Our target was a putative conjugative transposon protein from the Terrabacteria group: MRRYLFDEHTIIANKTLAKEIGLNEALILQQINYWIEINKKTGKNFYEGRYWAYNSIRSWRENDFDYMSLDTVKRTFVKLEKQGYLISGNFNKDPRDKTKWYTIDEEKLFELYEKI

Our starting binder was a nanobody of 125 residues: QVQLQESGGGLVQPGGSLRLSCAASGLISSIVAMGWFRQAPGKEREFVAMILSRNGRTDYADSVKGRFTISRDNGKNTVYLQMDSLKPEDTAVYYCAAIINTGSIGGFVRLENSWGQGTQVTVSS

Let's begin with the site, a largely helical surface. The nanobody's CDR3 lay against target N33, Y34, E37, I38, K41 and L109, while CDR1 touched Y34 and I38. CDR2 reached target H9, W35, I38 and K44, and the framework met T42 and K44. Numbering is sequential along each chain and follows no antibody scheme.

Every structure here was computed, and every outcome was a prediction rather than a measurement. Each mutant was built from, and compared with, the best design so far, which I'll call the reference. Substitutions always refer to the binder.

## Mutant 1: V109->H

With V109->H in CDR3, predicted association was disfavored relative to the starting reference. Valine had rested against target Y34 and E37, its backbone hydrogen-bonded to N33. With histidine, the binder could not be placed reliably. A larger, more polar ring may have been a poor fit there, and valine stayed.

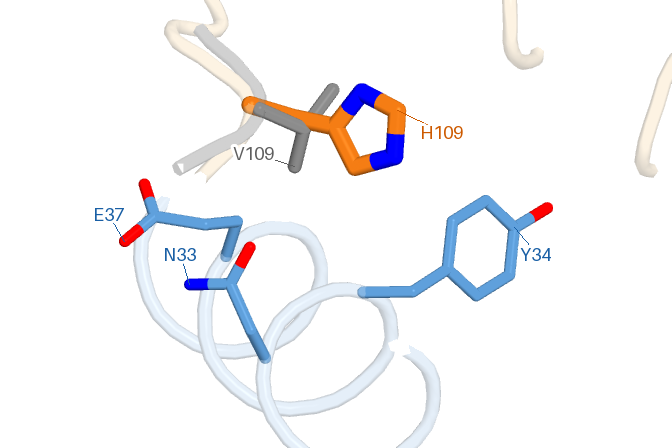
V109->H beside target N33, Y34 and E37, with the old side chain gray, the new one orange and target residues blue. Here and below, any dashes link polar atoms that lie close in one sampled model; some don't hold up in repeat predictions, and the text doesn't count them.

## Mutant 2: L52->F and S104->Y

Together, L52->F in CDR2 and S104->Y in CDR3 were predicted to help binding. Leucine had touched target W35, and phenylalanine reached I38 as well. Position 104 made no lasting contact either way.

Elsewhere, binder I99 took over from V32 and M50 against target I38. Binder F108 gained target L29, the G106 backbone hydrogen-bonded to target Y113, and binder L111 lost its packing against target K41. The phenyl ring plausibly covered the hydrophobic patch better, but neither substitution was tested alone. Both entered the new reference.

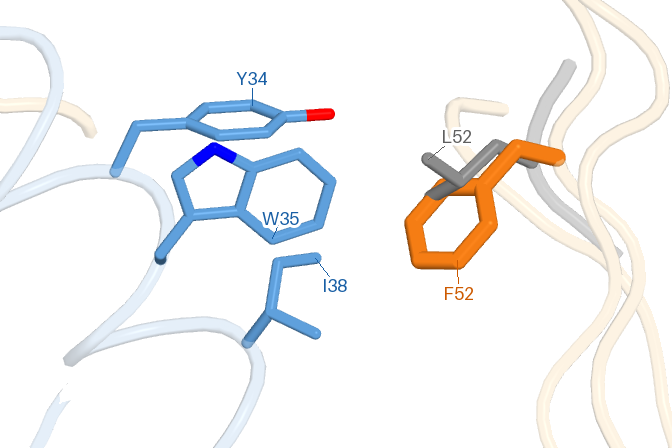
L52->F with target Y34, W35 and I38.

## Mutant 3: F52->Y and L111->Y

Given F52->Y and L111->Y, the expected binding was greatly diminished. F52 had covered target W35 and I38, while L111, in CDR3, had nestled against target E37 and I38 with a backbone hydrogen bond to K41. No trustworthy complex emerged. Either the hydroxyl at 52 or the bulk at 111 might have disturbed the packing, and the pair was dropped.

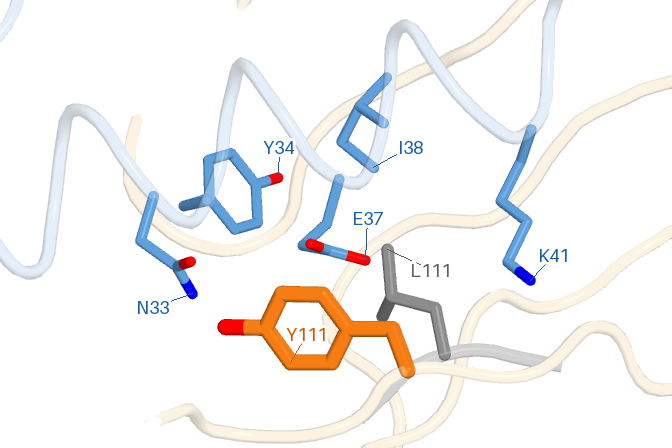
L111->Y among target N33, Y34, E37, I38 and K41.

## Mutant 4: D59->I and L111->R

For D59->I with L111->R, the computed verdict was a severely impaired binder. D59, in CDR2, had formed a salt bridge with target K44, which isoleucine cannot do. Arginine put a positive charge where leucine had met target I38, near both E37 and K41. Either change could have hurt, but the binder's placement was too uncertain to say. Neither was kept.

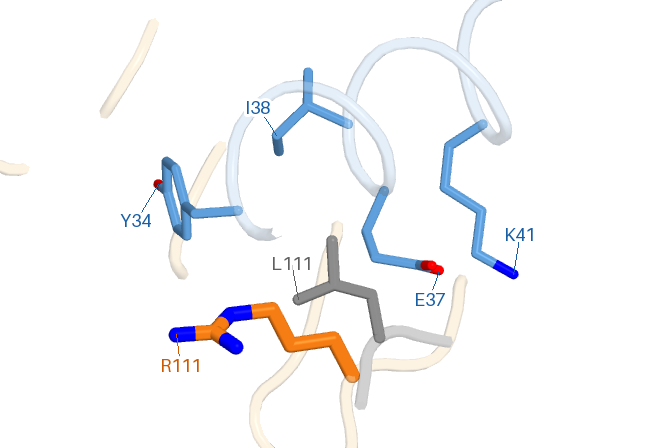
L111->R laid onto the earlier design's pose, with target Y34, E37, I38 and K41.

## Mutant 5: R54->K and G106->D

The mutant with R54->K in CDR2 and G106->D in CDR3 was predicted to bind more weakly than the reference. Lysine lost arginine's hydrogen bond and packing with target H9. Aspartate only grazed target N14, and the backbone bond to target Y113 disappeared.

Binder F108 also lost target L29, Q30 and Y113, so perhaps a charge at 106 unsettled the loop, though the pairing left the cause open. A new salt bridge from binder D62 to target K93 did not compensate, and the reference stood.

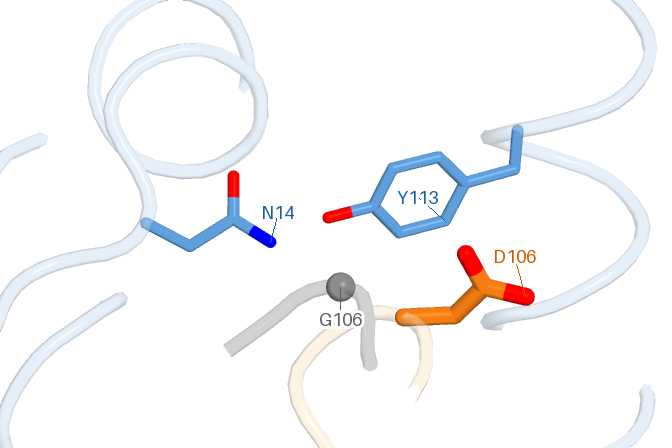
G106->D near target N14 and Y113.

## Mutant 6: F52->S and D59->N

For the binder carrying F52->S and D59->N, modelled association was strongly disfavored. No dependable arrangement was found, so we can only reason from chemistry. Serine removed the ring that had covered target W35 and I38, and asparagine removed the charge that had paired with target K44. Either loss may have been costly, and both substitutions were discarded.

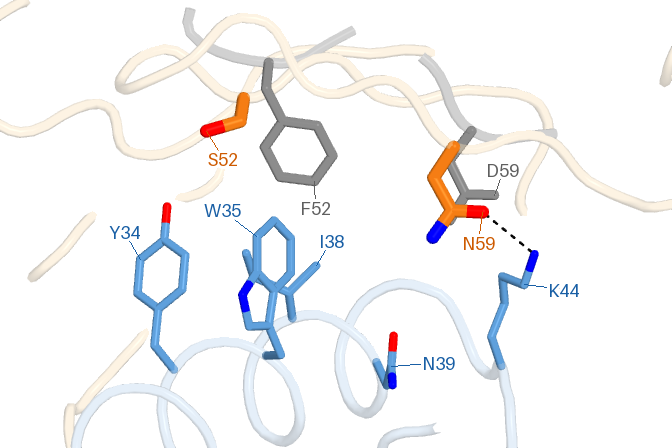
F52->S and D59->N with target Y34, W35, I38, N39 and K44.

## Mutant 7: L111->Y

On its own, L111->Y was predicted to hinder binding badly. Where leucine had fitted against target E37 and I38, tyrosine left the binder without a convincing placement, suggesting too little room for a rigid ring. This substitution could therefore have accounted for mutant 3, leaving the effect of F52->Y unknown. Leucine stayed.

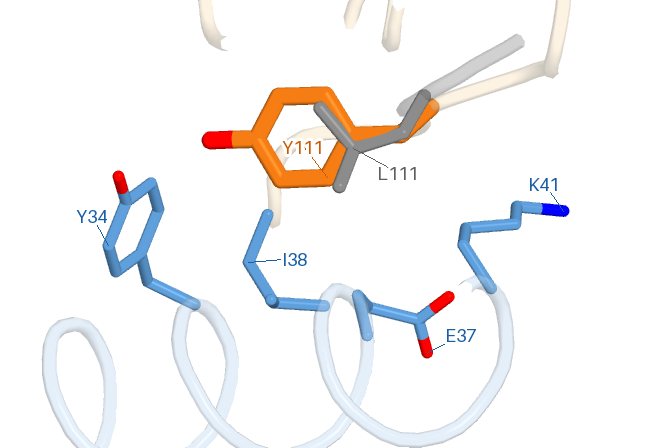
L111->Y beside target Y34, E37, I38 and K41.

## Mutant 8: N113->G

Given N113->G, late in CDR3, binding was expected to diminish. Asparagine had only brushed target K41, and glycine held no contact. Farther away, binder F108 lost target L17 and Y113. My reading is that glycine's flexibility loosened the loop presenting F108. The reference was unchanged.

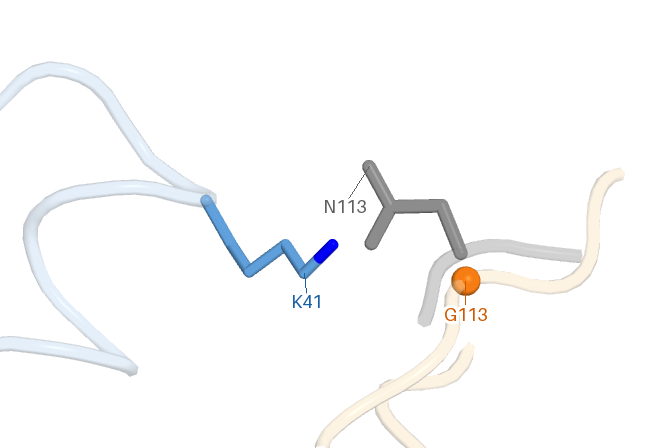
N113->G next to target K41.

## Mutant 9: F108->Y

For F108->Y in CDR3, the prediction was a much poorer binder. Phenylalanine had sat among target L17, L29, Q30, N33, L109 and Y113. Tyrosine kept only N33, and binder G106 lost its backbone bond to target Y113, although binder D62 gained a salt bridge to target K93.

Why would one hydroxyl matter so much? A leucine-lined pocket probably offered it neither room nor a good hydrogen-bonding partner. Phenylalanine was retained.

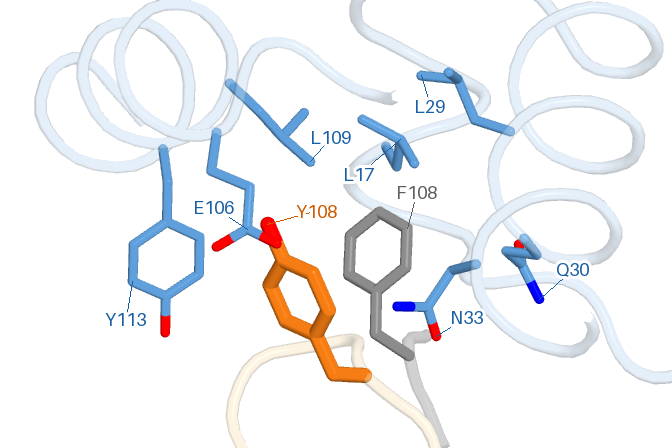
F108->Y with target L17, L29, Q30, N33, E106, L109 and Y113.

## Mutant 10: G106->L

With G106->L, the nanobody was predicted to bind more strongly than the reference. Glycine had offered a backbone hydrogen bond to target Y113. Leucine exchanged that for packing against target T16, Y113 and I116. Burying this additional surface beside the F108 pocket apparently outweighed the lost bond, and this mutant became the reference.

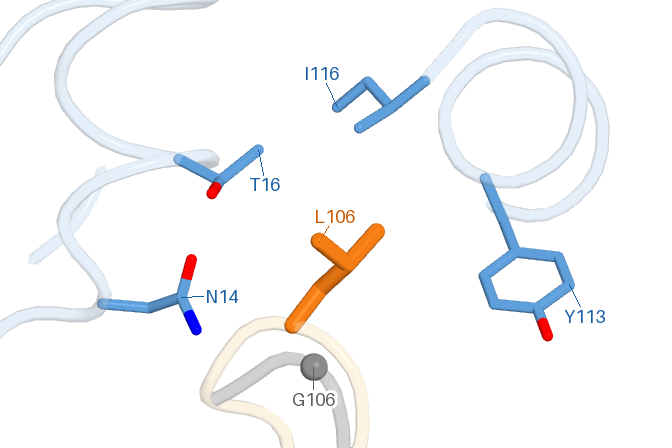
G106->L among target N14, T16, Y113 and I116.

## Mutant 11: R54->M and L106->V

With R54->M and L106->V, computed association was heavily disfavored. Methionine touched target W35, whereas arginine had touched H9. Valine kept none of leucine's contacts with target T16, Y113 and I116. Binder I99 also lost target I38, and binder F108 lost target L17 and L29.

A short, beta-branched residue may have both lacked reach and distorted the loop, though methionine could have shared the blame. Neither was carried forward.

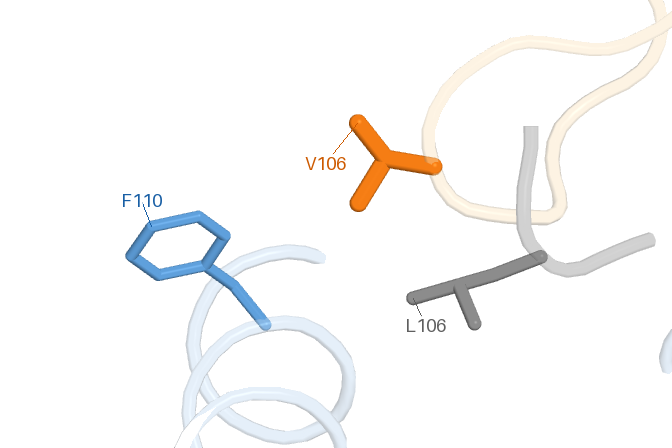
L106->V near target F110, with the old binder laid onto the new pose.

## Mutant 12: Y104->E

Y104->E was predicted to be roughly neutral for binding. Tyrosine had no stable partner on the target, and glutamate made only glancing contact with target N14. Tolerating such different chemistry suggested a side chain facing mostly solvent. The reference kept tyrosine.

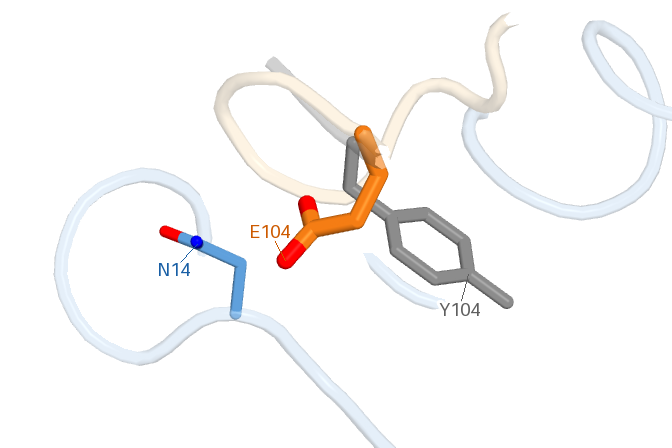
Y104->E near target N14.

## Mutant 13: G107->Y

Given G107->Y in CDR3, expected binding fell sharply. Glycine had lightly touched target N14 and Q30, whereas tyrosine pressed against target N14, L17, L109 and Y113.

But consider its neighbors. Binder L106 traded target T16 and I116 for F110, and binder F108 traded target L17 for E106. The new ring seemingly won its contacts by displacing better ones, so glycine stayed.

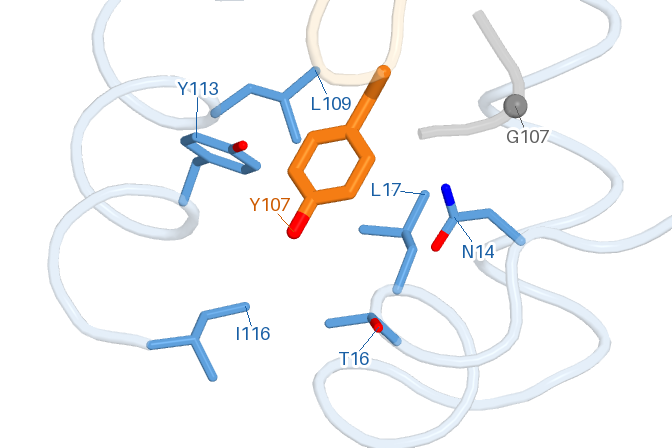
G107->Y with target N14, T16, L17, L109, Y113 and I116, the old binder laid onto the new pose.

## Mutant 14: S30->I and I100->V

For S30->I in CDR1 with I100->V in CDR3, the modelled verdict was an essentially equivalent binder. Neither position engaged the target consistently, before or after. Binder M50 gained contact with target T42, while binder K65 approached the like-charged target K44. Those shifts may have been minor or may have cancelled out. The pair was not adopted.

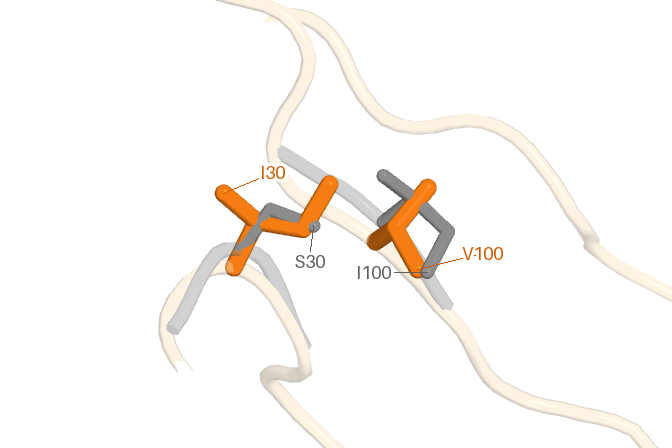
S30->I and I100->V, with no target residue close enough to be drawn.

## Mutant 15: L106->F

The L106->F mutant was predicted to bind about as strongly as the reference. Phenylalanine kept target Y113 but gave up T16 and I116, and binder M50 picked up target T42. Aromatic contact with Y113 perhaps made up for leucine's wider coverage. With no clear gain, leucine remained.

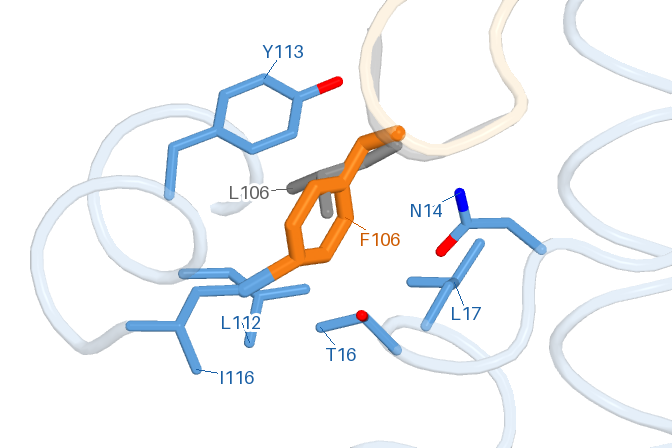
L106->F among target N14, T16, L17, L112, Y113 and I116.

## Mutant 16: N101->P and N113->L

For the binder carrying N101->P and N113->L, both in CDR3, predicted association was favored over the reference. Leucine settled against target K41, which asparagine had only skimmed, while position 101 had no persistent contact in either form. Binder I99 lost target K41, and binder V109 lost target E37.

Leucine may have suited the hydrocarbon stretch of the lysine, and proline may have stiffened the loop, but their contributions could not be separated. Both joined the reference.

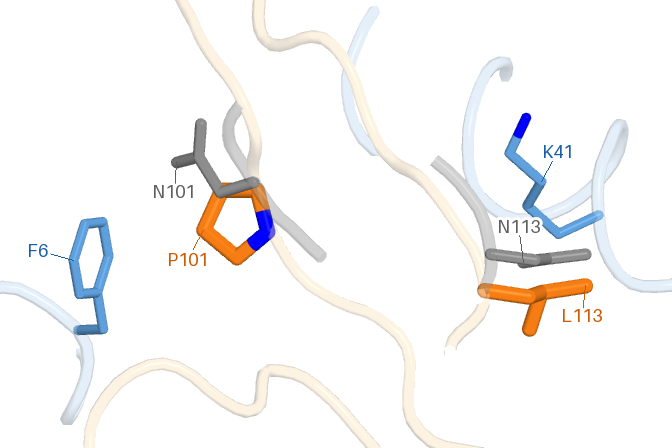
N113->L and N101->P with target F6 and K41.

## Mutant 17: Y104->R and G107->S

Together, Y104->R and G107->S were predicted to hinder binding severely. Arginine, like tyrosine, found no regular partner. Serine met target N14 and L17 and hydrogen-bonded to target Y113, but binder I105 lost that same tyrosine, and binder L106 lost target T16 and I116.

This echoed G107->Y and suggested that even a small side chain at 107 disturbed its neighbors, although arginine could not be cleared. Neither was kept.

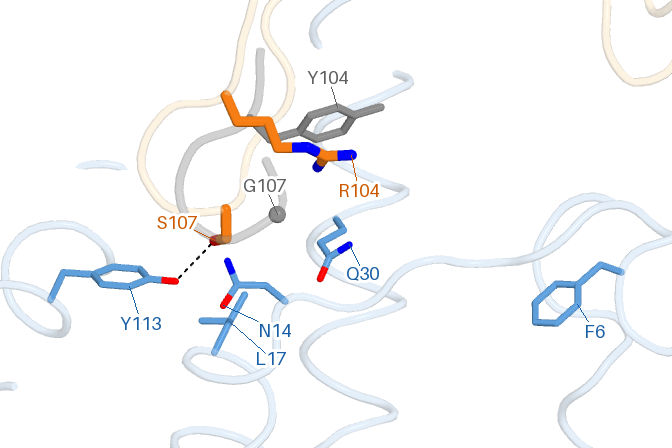
G107->S and Y104->R with target F6, N14, L17, Q30 and Y113.

## The design and its lessons

The best design was mutant 16, carrying L52->F, N101->P, S104->Y, G106->L and N113->L: QVQLQESGGGLVQPGGSLRLSCAASGLISSIVAMGWFRQAPGKEREFVAMIFSRNGRTDYADSVKGRFTISRDNGKNTVYLQMDSLKPEDTAVYYCAAIIPTGYILGFVRLELSWGQGTQVTVSS

It was predicted to bind far better than the starting nanobody, and its interface was modelled with confidence.

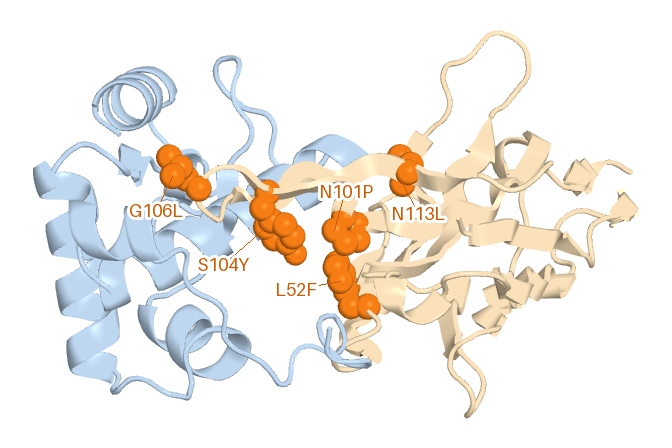
The final complex, with the target pale blue, the binder pale orange and side chains that differ from the start as orange spheres.

So what did this target want? The predictions favored a hydrophobic, closely fitted CDR3. Binder F108 filled the pocket around target L17, L29 and L109, with glycine beside it at 107 and leucine or phenylalanine at 106 against target Y113. Binder V109 and L111 supplied aliphatic packing and backbone hydrogen bonds to target N33 and K41. Leucine at 113, introduced with proline at 101, also lay against that lysine.

In CDR2, the favored designs had phenylalanine at 52 over target W35 and I38 and aspartate at 59 opposite target K44, though both positions were changed only in pairs. Framework F47 and the Y60 backbone also engaged target K44. Binder positions 30, 100 and 104 looked more forgiving.

The predictions argued against a hydroxyl on the ring at 108, histidine at 109, tyrosine at 111 and glycine at 113, and, less certainly, against aspartate or valine at 106. They also disfavored the side chains tried at 107, where new contacts came at the expense of the surrounding hydrophobic packing.